# Fitting a nanobody to a C2 domain-containing protein

The starting design is a 120-residue nanobody that lies mainly against the strands of its target, a C2 domain-containing protein from Conidiobolus coronatus.

Target sequence: MTKILVDVIAARNLKGEDGLLGKNDPYLQLKVGNMLTGQKHKTKTHKNVGSQVDFGESFEFDVHENDDLKVRLYDDDTIMDDKIGEAKIPLRGLFEHGQLQSWFPLGEGSKCNGEVLLNIHT

Starting design: QVQLVESGGGLVQAGGSLRLSCAASGSISSINWVGWYRQAPGKQREVVATSISGGTPYYADSVKGRFTISRDNDKNTVDLQMNNLKPEDTADYYCRAIKRLSSSTTDDYWGQGTQVTVSS

Structure prediction before any mutation:
Amino acid sequence: MTKILVDVIAARNLKGEDGLLGKNDPYLQLKVGNMLTGQKHKTKTHKNVGSQVDFGESFEFDVHENDDLKVRLYDDDTIMDDKIGEAKIPLRGLFEHGQLQSWFPLGEGSKCNGEVLLNIHT
Amino acid sequence: QVQLVESGGGLVQAGGSLRLSCAASGSISSINWVGWYRQAPGKQREVVATSISGGTPYYADSVKGRFTISRDNDKNTVDLQMNNLKPEDTADYYCRAIKRLSSSTTDDYWGQGTQVTVSS
């Protein structure tokens, strides 16, 4: 088990109901591990956000080299939260290079609903 | 406790340069994340540039190639060199430092801001 830090910096190009009239209330959920060691963190919800949000939060995880960091961006709804998008980030590159920093797409190709900027390091 | 004080703002002609400086008081050596943010009139505050320990600097697309963030550990400052300024860069500029307190909790420190006005 190795301790890592995930800095949740920002999200951009968020697809939603901006062109209609509504805005999203996004938060990011982060998960690592299995049922026994499962670790979950989430950011604060940011109210009434358009296509970009500034998070500014950092989370600690205990991980193994072959774990994935799973992130999901949700729109916080009074009745039921809607998933805006998700990414699965293999941690092997982190252990090879000491750091992963990128805009990670929340979806693939034309189904990408935005990007999240993460800095992941030991 | 960390206190942040910005300086270097002012009025500048389009195409000109300014250097913003963020002086930190208190213990900044353990702070992983420092950055510059800006808020233009009527707009949401946005990230301009960040310096994260162990990372490459991040820059917003609108400032890439023109702005450079740097740390000066001797002076305990975080600077933003702004070149080829445009009227669209007119905003209040804020320094931010983020200190991790626990596995899920961070302290968030903001400066009072410095005004940058770019005339055409």

Numbering is sequential along each chain, with no antibody scheme. In the binder's CDR1 loop, Trp33 rests on target Asp7, Val8, Ile9 and Gly56. In CDR2, Ile52 meets target Ile9 and Asn119, while Tyr58 lies against target Trp103 and Leu117. In CDR3, Arg96 and Arg100 form salt bridges with target Asp54 and Glu60, respectively.

Every structure and binding outcome here is a computed prediction, not a measurement.

## Step 1: p.Gly55Pro + p.Arg100Ile

Would this variant be a stronger or a weaker candidate for binding?

Prediction: Much weaker than the start, it seems.

Binder Gly55 only grazes the target, whereas Arg100 touches target Leu5 and pairs with Glu60. The variant has no reliable modelled placement. Proline may strain CDR2, and isoleucine cannot form the salt bridge; either could be responsible.

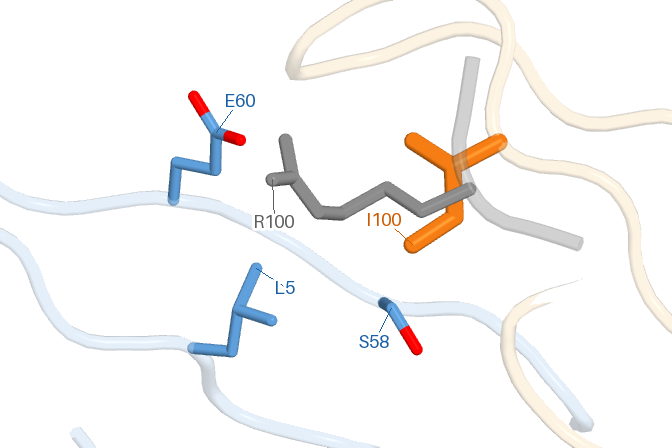
The p.Arg100Ile site, with the old side chain gray, the new one orange, and target Leu5, Ser58 and Glu60 blue. In every panel, a dashed line is a polar contact in that particular model; the discussion ignores those that don't recur across predictions.

## Step 2: p.Ser103Gly

Would this variant be preferred over the starting design?

Prediction: No; they bind about equally.

Binder Ser103 shares a backbone hydrogen bond with target Glu60. Glycine holds no lasting contact, but a new bond from binder Gln44 to target Ser51 may compensate. Ser103 stays.

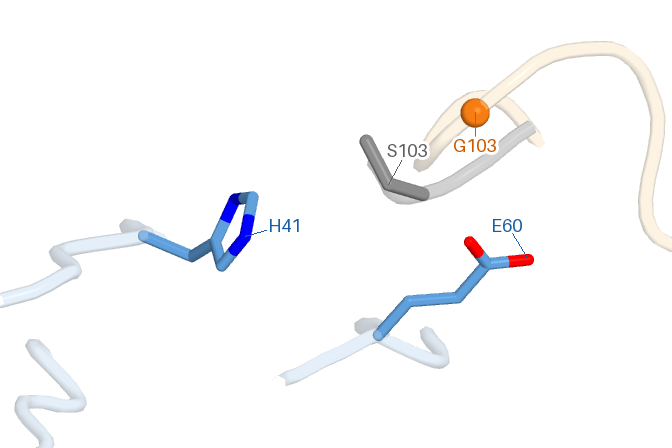
The p.Ser103Gly site beside target His41 and Glu60.

## Step 3: p.Ser104Asn

Following this mutation, how does the binder compare with the start?

Prediction: It binds comparably.

Binder Ser104 rests on target Phe59, while asparagine just brushes target His41 and Glu60. Binder Trp33 also loses contact with target Asp7, suggesting that neither old contact is essential. Ser104 stays.

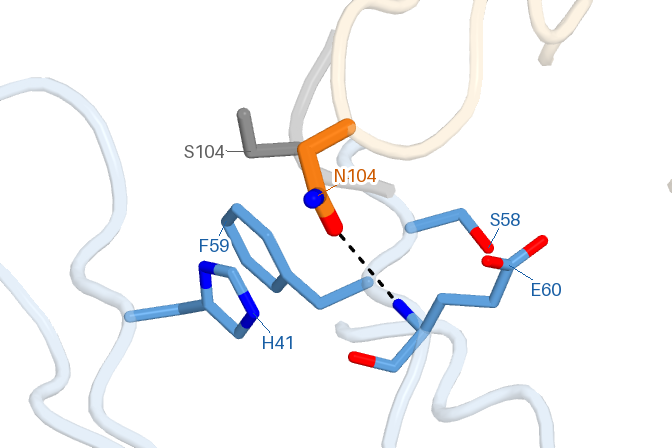
The p.Ser104Asn site with target His41, Phe59 and Glu60.

## Step 4: p.Ile52Thr

How does this mutation change affinity?

Prediction: It probably raises it greatly, and is carried forward.

Binder Ile52 presses against target Ile9 and Asn119; the smaller threonine hydrogen-bonds to Asn119 instead. A hydroxyl plausibly suits this partly polar patch better than hydrocarbon alone. Binder Thr56 also gains a bond to target Gln99, and binder Arg96 one to the target's Phe55 backbone.

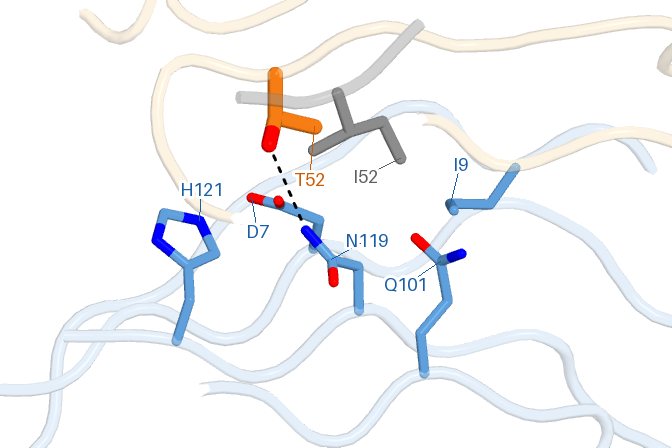
The p.Ile52Thr site among target Asp7, Ile9, Asn119 and His121.

## Step 5: p.Pro57Trp + p.Arg96Phe

Does binding get worse or better with this pair?

Prediction: Far worse, most likely.

Binder Pro57 scarcely reaches target Gln101, while Arg96 bonds to the target's Phe55 backbone. No dependable pose emerges afterwards. Phenylalanine lacks arginine's charge and hydrogen-bond donors, though the bulky tryptophan could also be at fault.

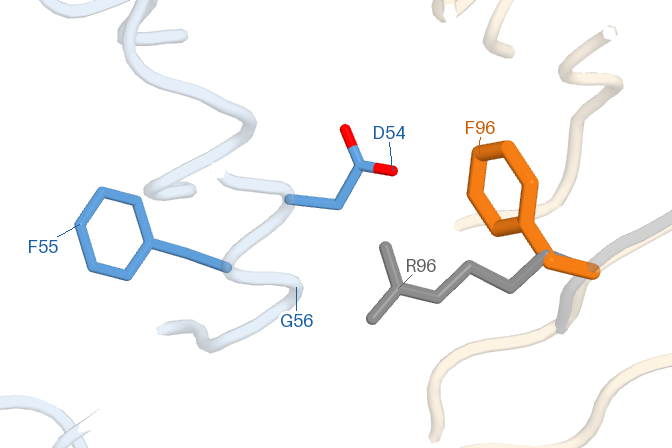
The p.Arg96Phe mutation, laid onto the earlier pose, near target Asp54, Phe55 and Gly56.

## Step 6: p.Tyr58Pro + p.Ile98Ser

Would this variant be preferred over the best design so far?

Prediction: No, it binds much less well.

Binder Tyr58 covers target Gln101, Trp103 and Leu117, and binder Ile98 covers target Gly56. The variant cannot be placed with confidence. Both mutations remove packing surface, a likely cost, and proline may also distort the backbone.

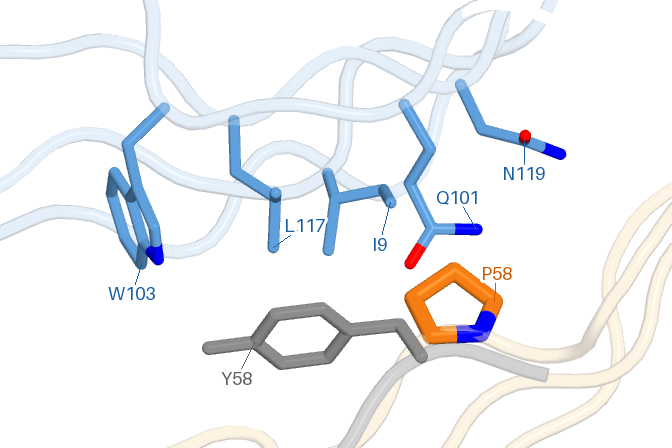
The p.Tyr58Pro site facing target Gln101, Trp103 and Leu117.

## Step 7: p.Thr50Asp + p.Gly54His

Following these mutations, how does the binder compare with the best design so far?

Prediction: It binds far worse.

Binder Thr50 skims target Ile9, and the binder's Gly54 backbone bonds to target Asn119. The new pose is uncertain. A charge beside isoleucine may be unfavorable, or the loop may need glycine's flexibility.

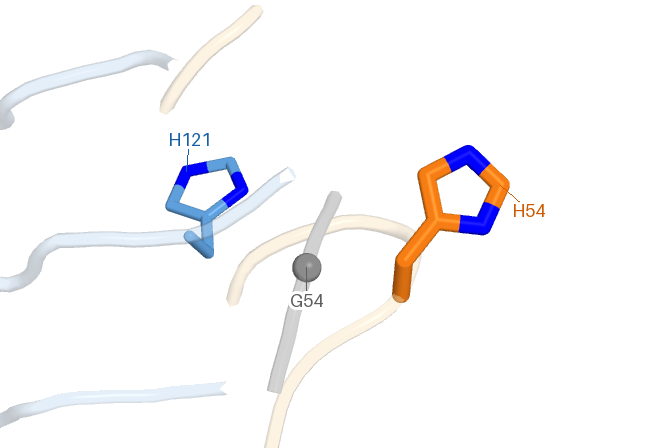
The p.Gly54His mutation, laid onto the earlier pose, near target His121.

## Step 8: p.Ser104Ile + p.Thr106Glu

How does this pair change affinity?

Prediction: It probably lowers it sharply.

Binder Ser104 now sits against target His41 and Phe59, and Thr106 against target Ser58. The variant finds no convincing fit. Larger side chains may crowd this strand, and glutamate may repel target Glu57.

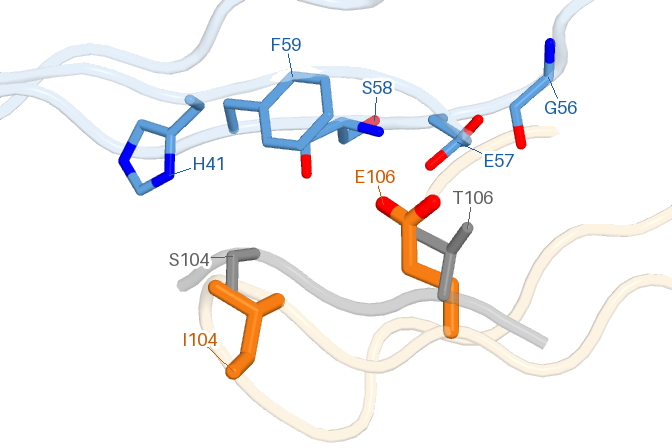
The p.Ser104Ile + p.Thr106Glu pair, laid onto the earlier pose, along target His41, Glu57, Ser58 and Phe59.

## Step 9: p.Asn32Ser + p.Thr106Ser

Would this variant be a stronger or a weaker candidate?

Prediction: Stronger, it seems, and both mutations join p.Ile52Thr.

Binder Asn32 has no steady partner by now, but Ser32 hydrogen-bonds to target Asp7. Binder Ser106 keeps threonine's contact with target Ser58, bonds to its backbone and touches Glu57. Small hydroxyl side chains may fit more closely, though neither mutation is tested alone. The gain comes despite losses that include binder Thr52's bond to target Asn119.

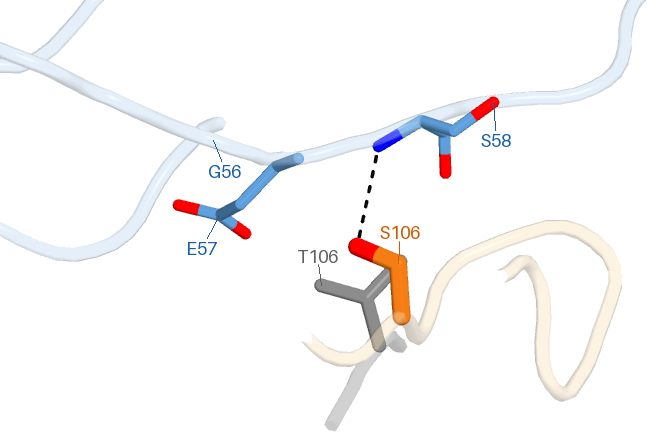
The p.Thr106Ser site beside target Gly56, Glu57 and Ser58.

## Step 10: p.Ser106Lys + p.Asp108Glu

Would this variant be preferred for engaging the target?

Prediction: No, the best design so far binds better.

Binder Lys106 bonds to the target backbone at Phe55 and Gly56 instead of Ser58, and binder Glu108 loses aspartate's contact with target Gly56. The nanobody shifts, perhaps to accommodate the longer side chains, and its Arg100 leaves target Leu5.

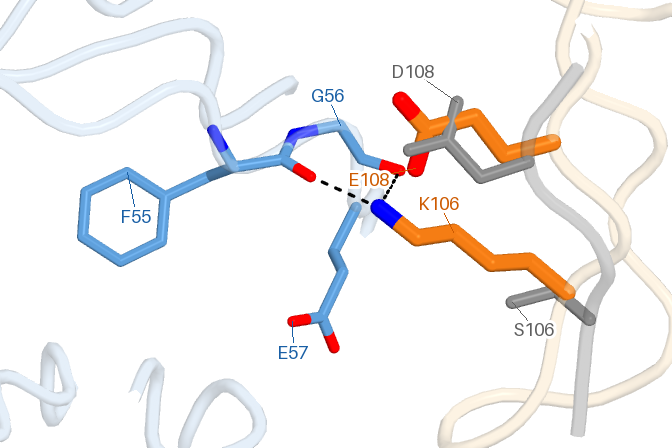
The p.Ser106Lys + p.Asp108Glu pair near target Phe55, Gly56 and Glu57, with the old binder laid onto the new pose.

## Step 11: p.Thr50Trp + p.Ser103Asp

Following these mutations, how does binding compare with the best design so far?

Prediction: It is far worse.

Binder Trp50 trades threonine's hydrogen bond to target Gln101 for packing against Ile9 and Asn119, while binder Tyr58 loses its packing against target Trp103. Binder Asp103 retains serine's backbone bond with target Glu60 but brings like charges together. Crowding, repulsion or both could explain the drop.

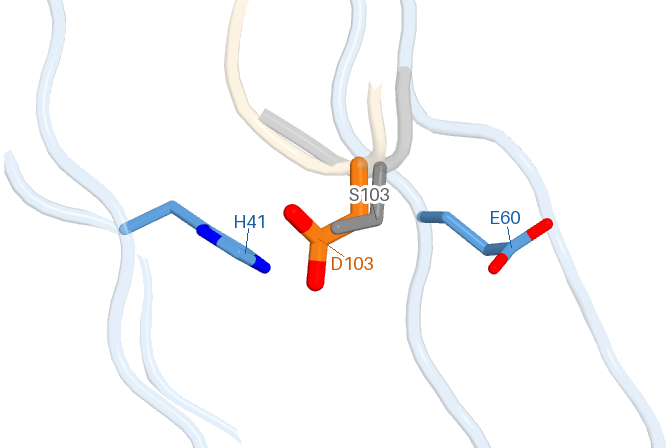
The p.Ser103Asp site beside target His41 and Glu60.

## Step 12: p.Ile31Phe + p.Asp108Ser

How does this pair change affinity?

Prediction: It probably raises it, and both mutations are kept.

Direct contacts do not explain this: binder position 31 has no stable partner before or after, and Ser108 touches target Gly56 less than aspartate does. The benefit may be indirect, as binder Trp33 gains a hydrogen bond to the target's Glu57 backbone, and binder Thr52 gains bonds to target Asp7 and His121.

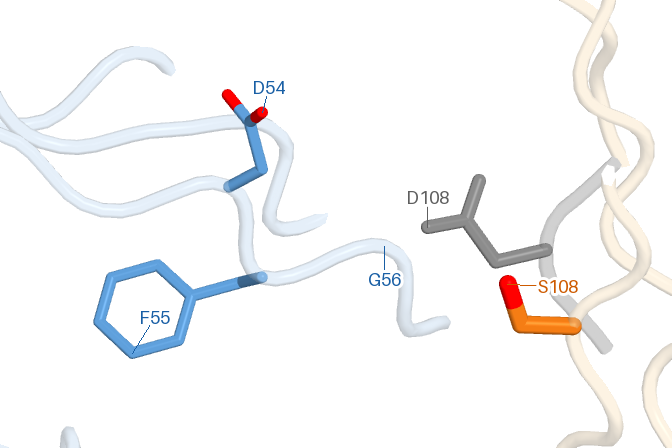
The p.Asp108Ser site near target Asp54, Phe55 and Gly56.

## Step 13: p.Trp33Ala

Does binding get worse or better with this mutation?

Prediction: Much worse, most likely.

Binder Trp33 spans target Asp7, Ile9 and Gly56 and bonds to the Glu57 backbone; alanine reaches only Asp7. Binder Thr52 also loses its bonds to target Asp7 and His121, so the broad ring appears both to cover the surface and to support its neighbors.

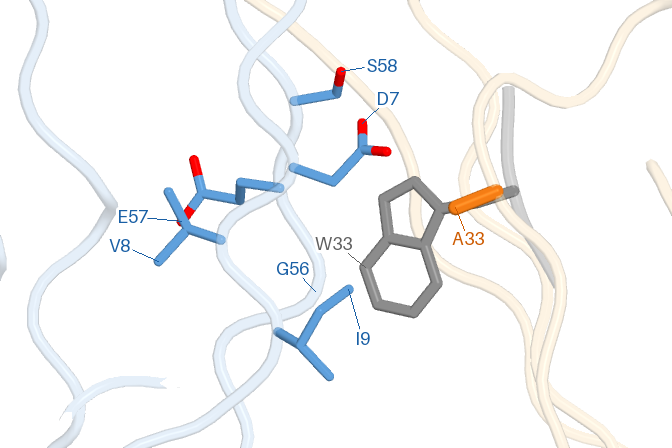
The p.Trp33Ala site over target Asp7, Ile9, Gly56 and Glu57.

## Step 14: p.Tyr58Phe + p.Arg96Val

Would this variant be a stronger or a weaker candidate?

Prediction: Weaker, it seems.

Binder Phe58 preserves tyrosine's packing but, lacking the hydroxyl, loses the hydrogen bond to target Trp103. Binder Val96 gives up arginine's bond to the target's Phe55 backbone and holds no other contact. Either polar loss may matter.

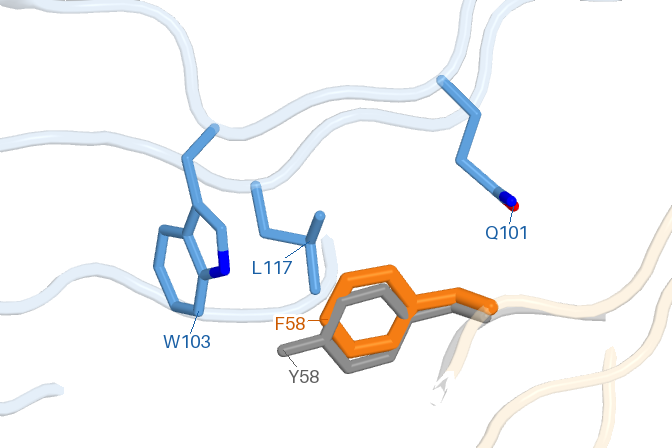
The p.Tyr58Phe site facing target Gln101, Trp103 and Leu117.

## Step 15: p.Arg96Phe

Would this variant be preferred over the best design so far?

Prediction: No, it binds far worse.

Binder Phe96 leans on target Gly56 but cannot replace arginine's bond to the Phe55 backbone. Binder Trp33 and Arg45 lose hydrogen bonds too. With the mutation now isolated, a nonpolar ring looks poorly suited to the area around the target's acidic Asp54.

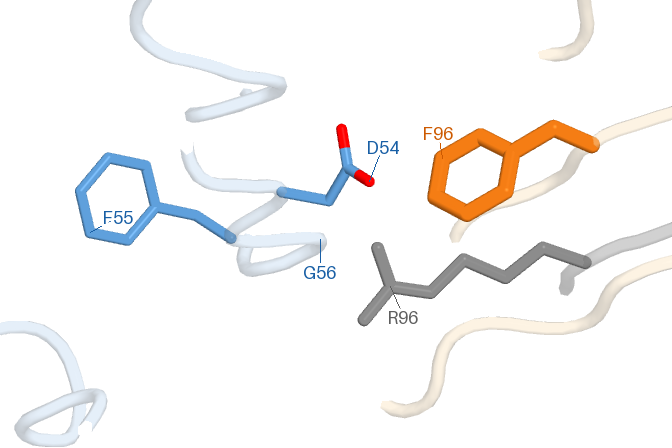
The p.Arg96Phe site beside target Asp54, Phe55 and Gly56.

## Step 16: p.Arg96Lys

Following this mutation, how does the binder compare with the best design so far?

Prediction: It binds comparably.

Binder Lys96 exchanges the bond to target Phe55 for a salt bridge with Asp54. Binder Tyr37 also bonds to that aspartate, while binder Trp33 and Thr52 lose hydrogen bonds. Set against valine and phenylalanine, lysine suggests that a long, positive side chain is what counts. Arg96 stays.

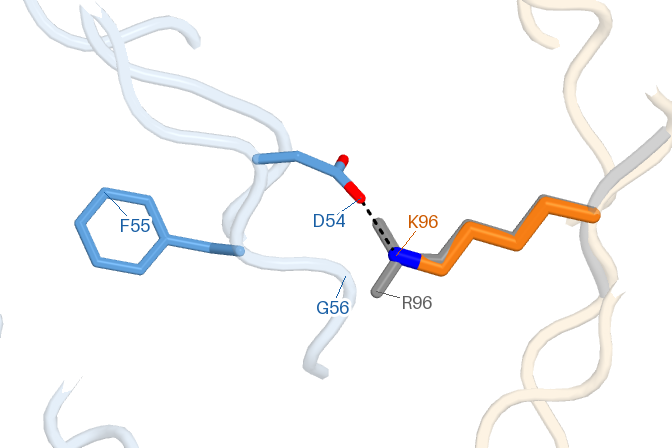
The p.Arg96Lys site beside target Asp54, Phe55 and Gly56.

## The resulting design

The overall best comes from step 12 and carries p.Ile31Phe + p.Asn32Ser + p.Ile52Thr + p.Thr106Ser + p.Asp108Ser. It is predicted to bind far better than the start, with a confidently modelled interface.

Final design: QVQLVESGGGLVQAGGSLRLSCAASGSISSFSWVGWYRQAPGKQREVVATSTSGGTPYYADSVKGRFTISRDNDKNTVDLQMNNLKPEDTADYYCRAIKRLSSSTSDSYWGQGTQVTVSS

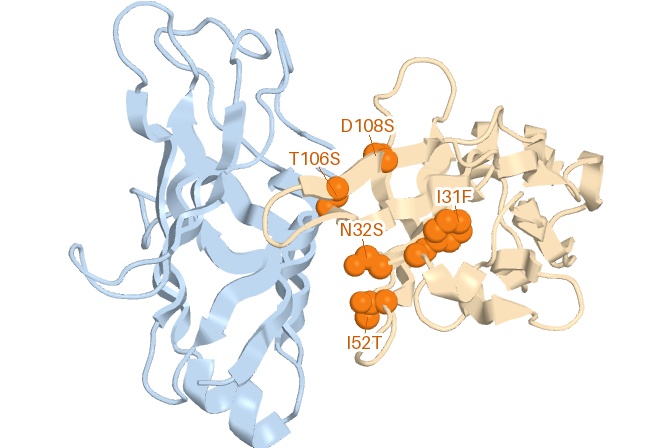
The final complex, with the target pale blue, the binder pale orange and the mutated side chains as orange spheres.

## What this target wants

The predictions favor a broad aromatic ring at binder position 33, over target Ile9 and Gly56; a small, polar threonine at 52, near target Asp7, Asn119 and His121; and arginine or lysine at 96, beside target Asp54. Single mutations support each choice.

Paired mutations point, less firmly, to keeping binder Tyr58 against target Trp103, Ile98 against target Gly56 and Arg100 paired with target Glu60. They also favor binder Ser32 with Ser106, which bonds to the target's Ser58 backbone, and Phe31 with Ser108.

The predictions disfavor trimming binder Trp33 to alanine or making position 96 nonpolar. Prolines at 55 or 58, and bulk or charge at 50 or 106, also look risky, although each is tried only alongside another mutation.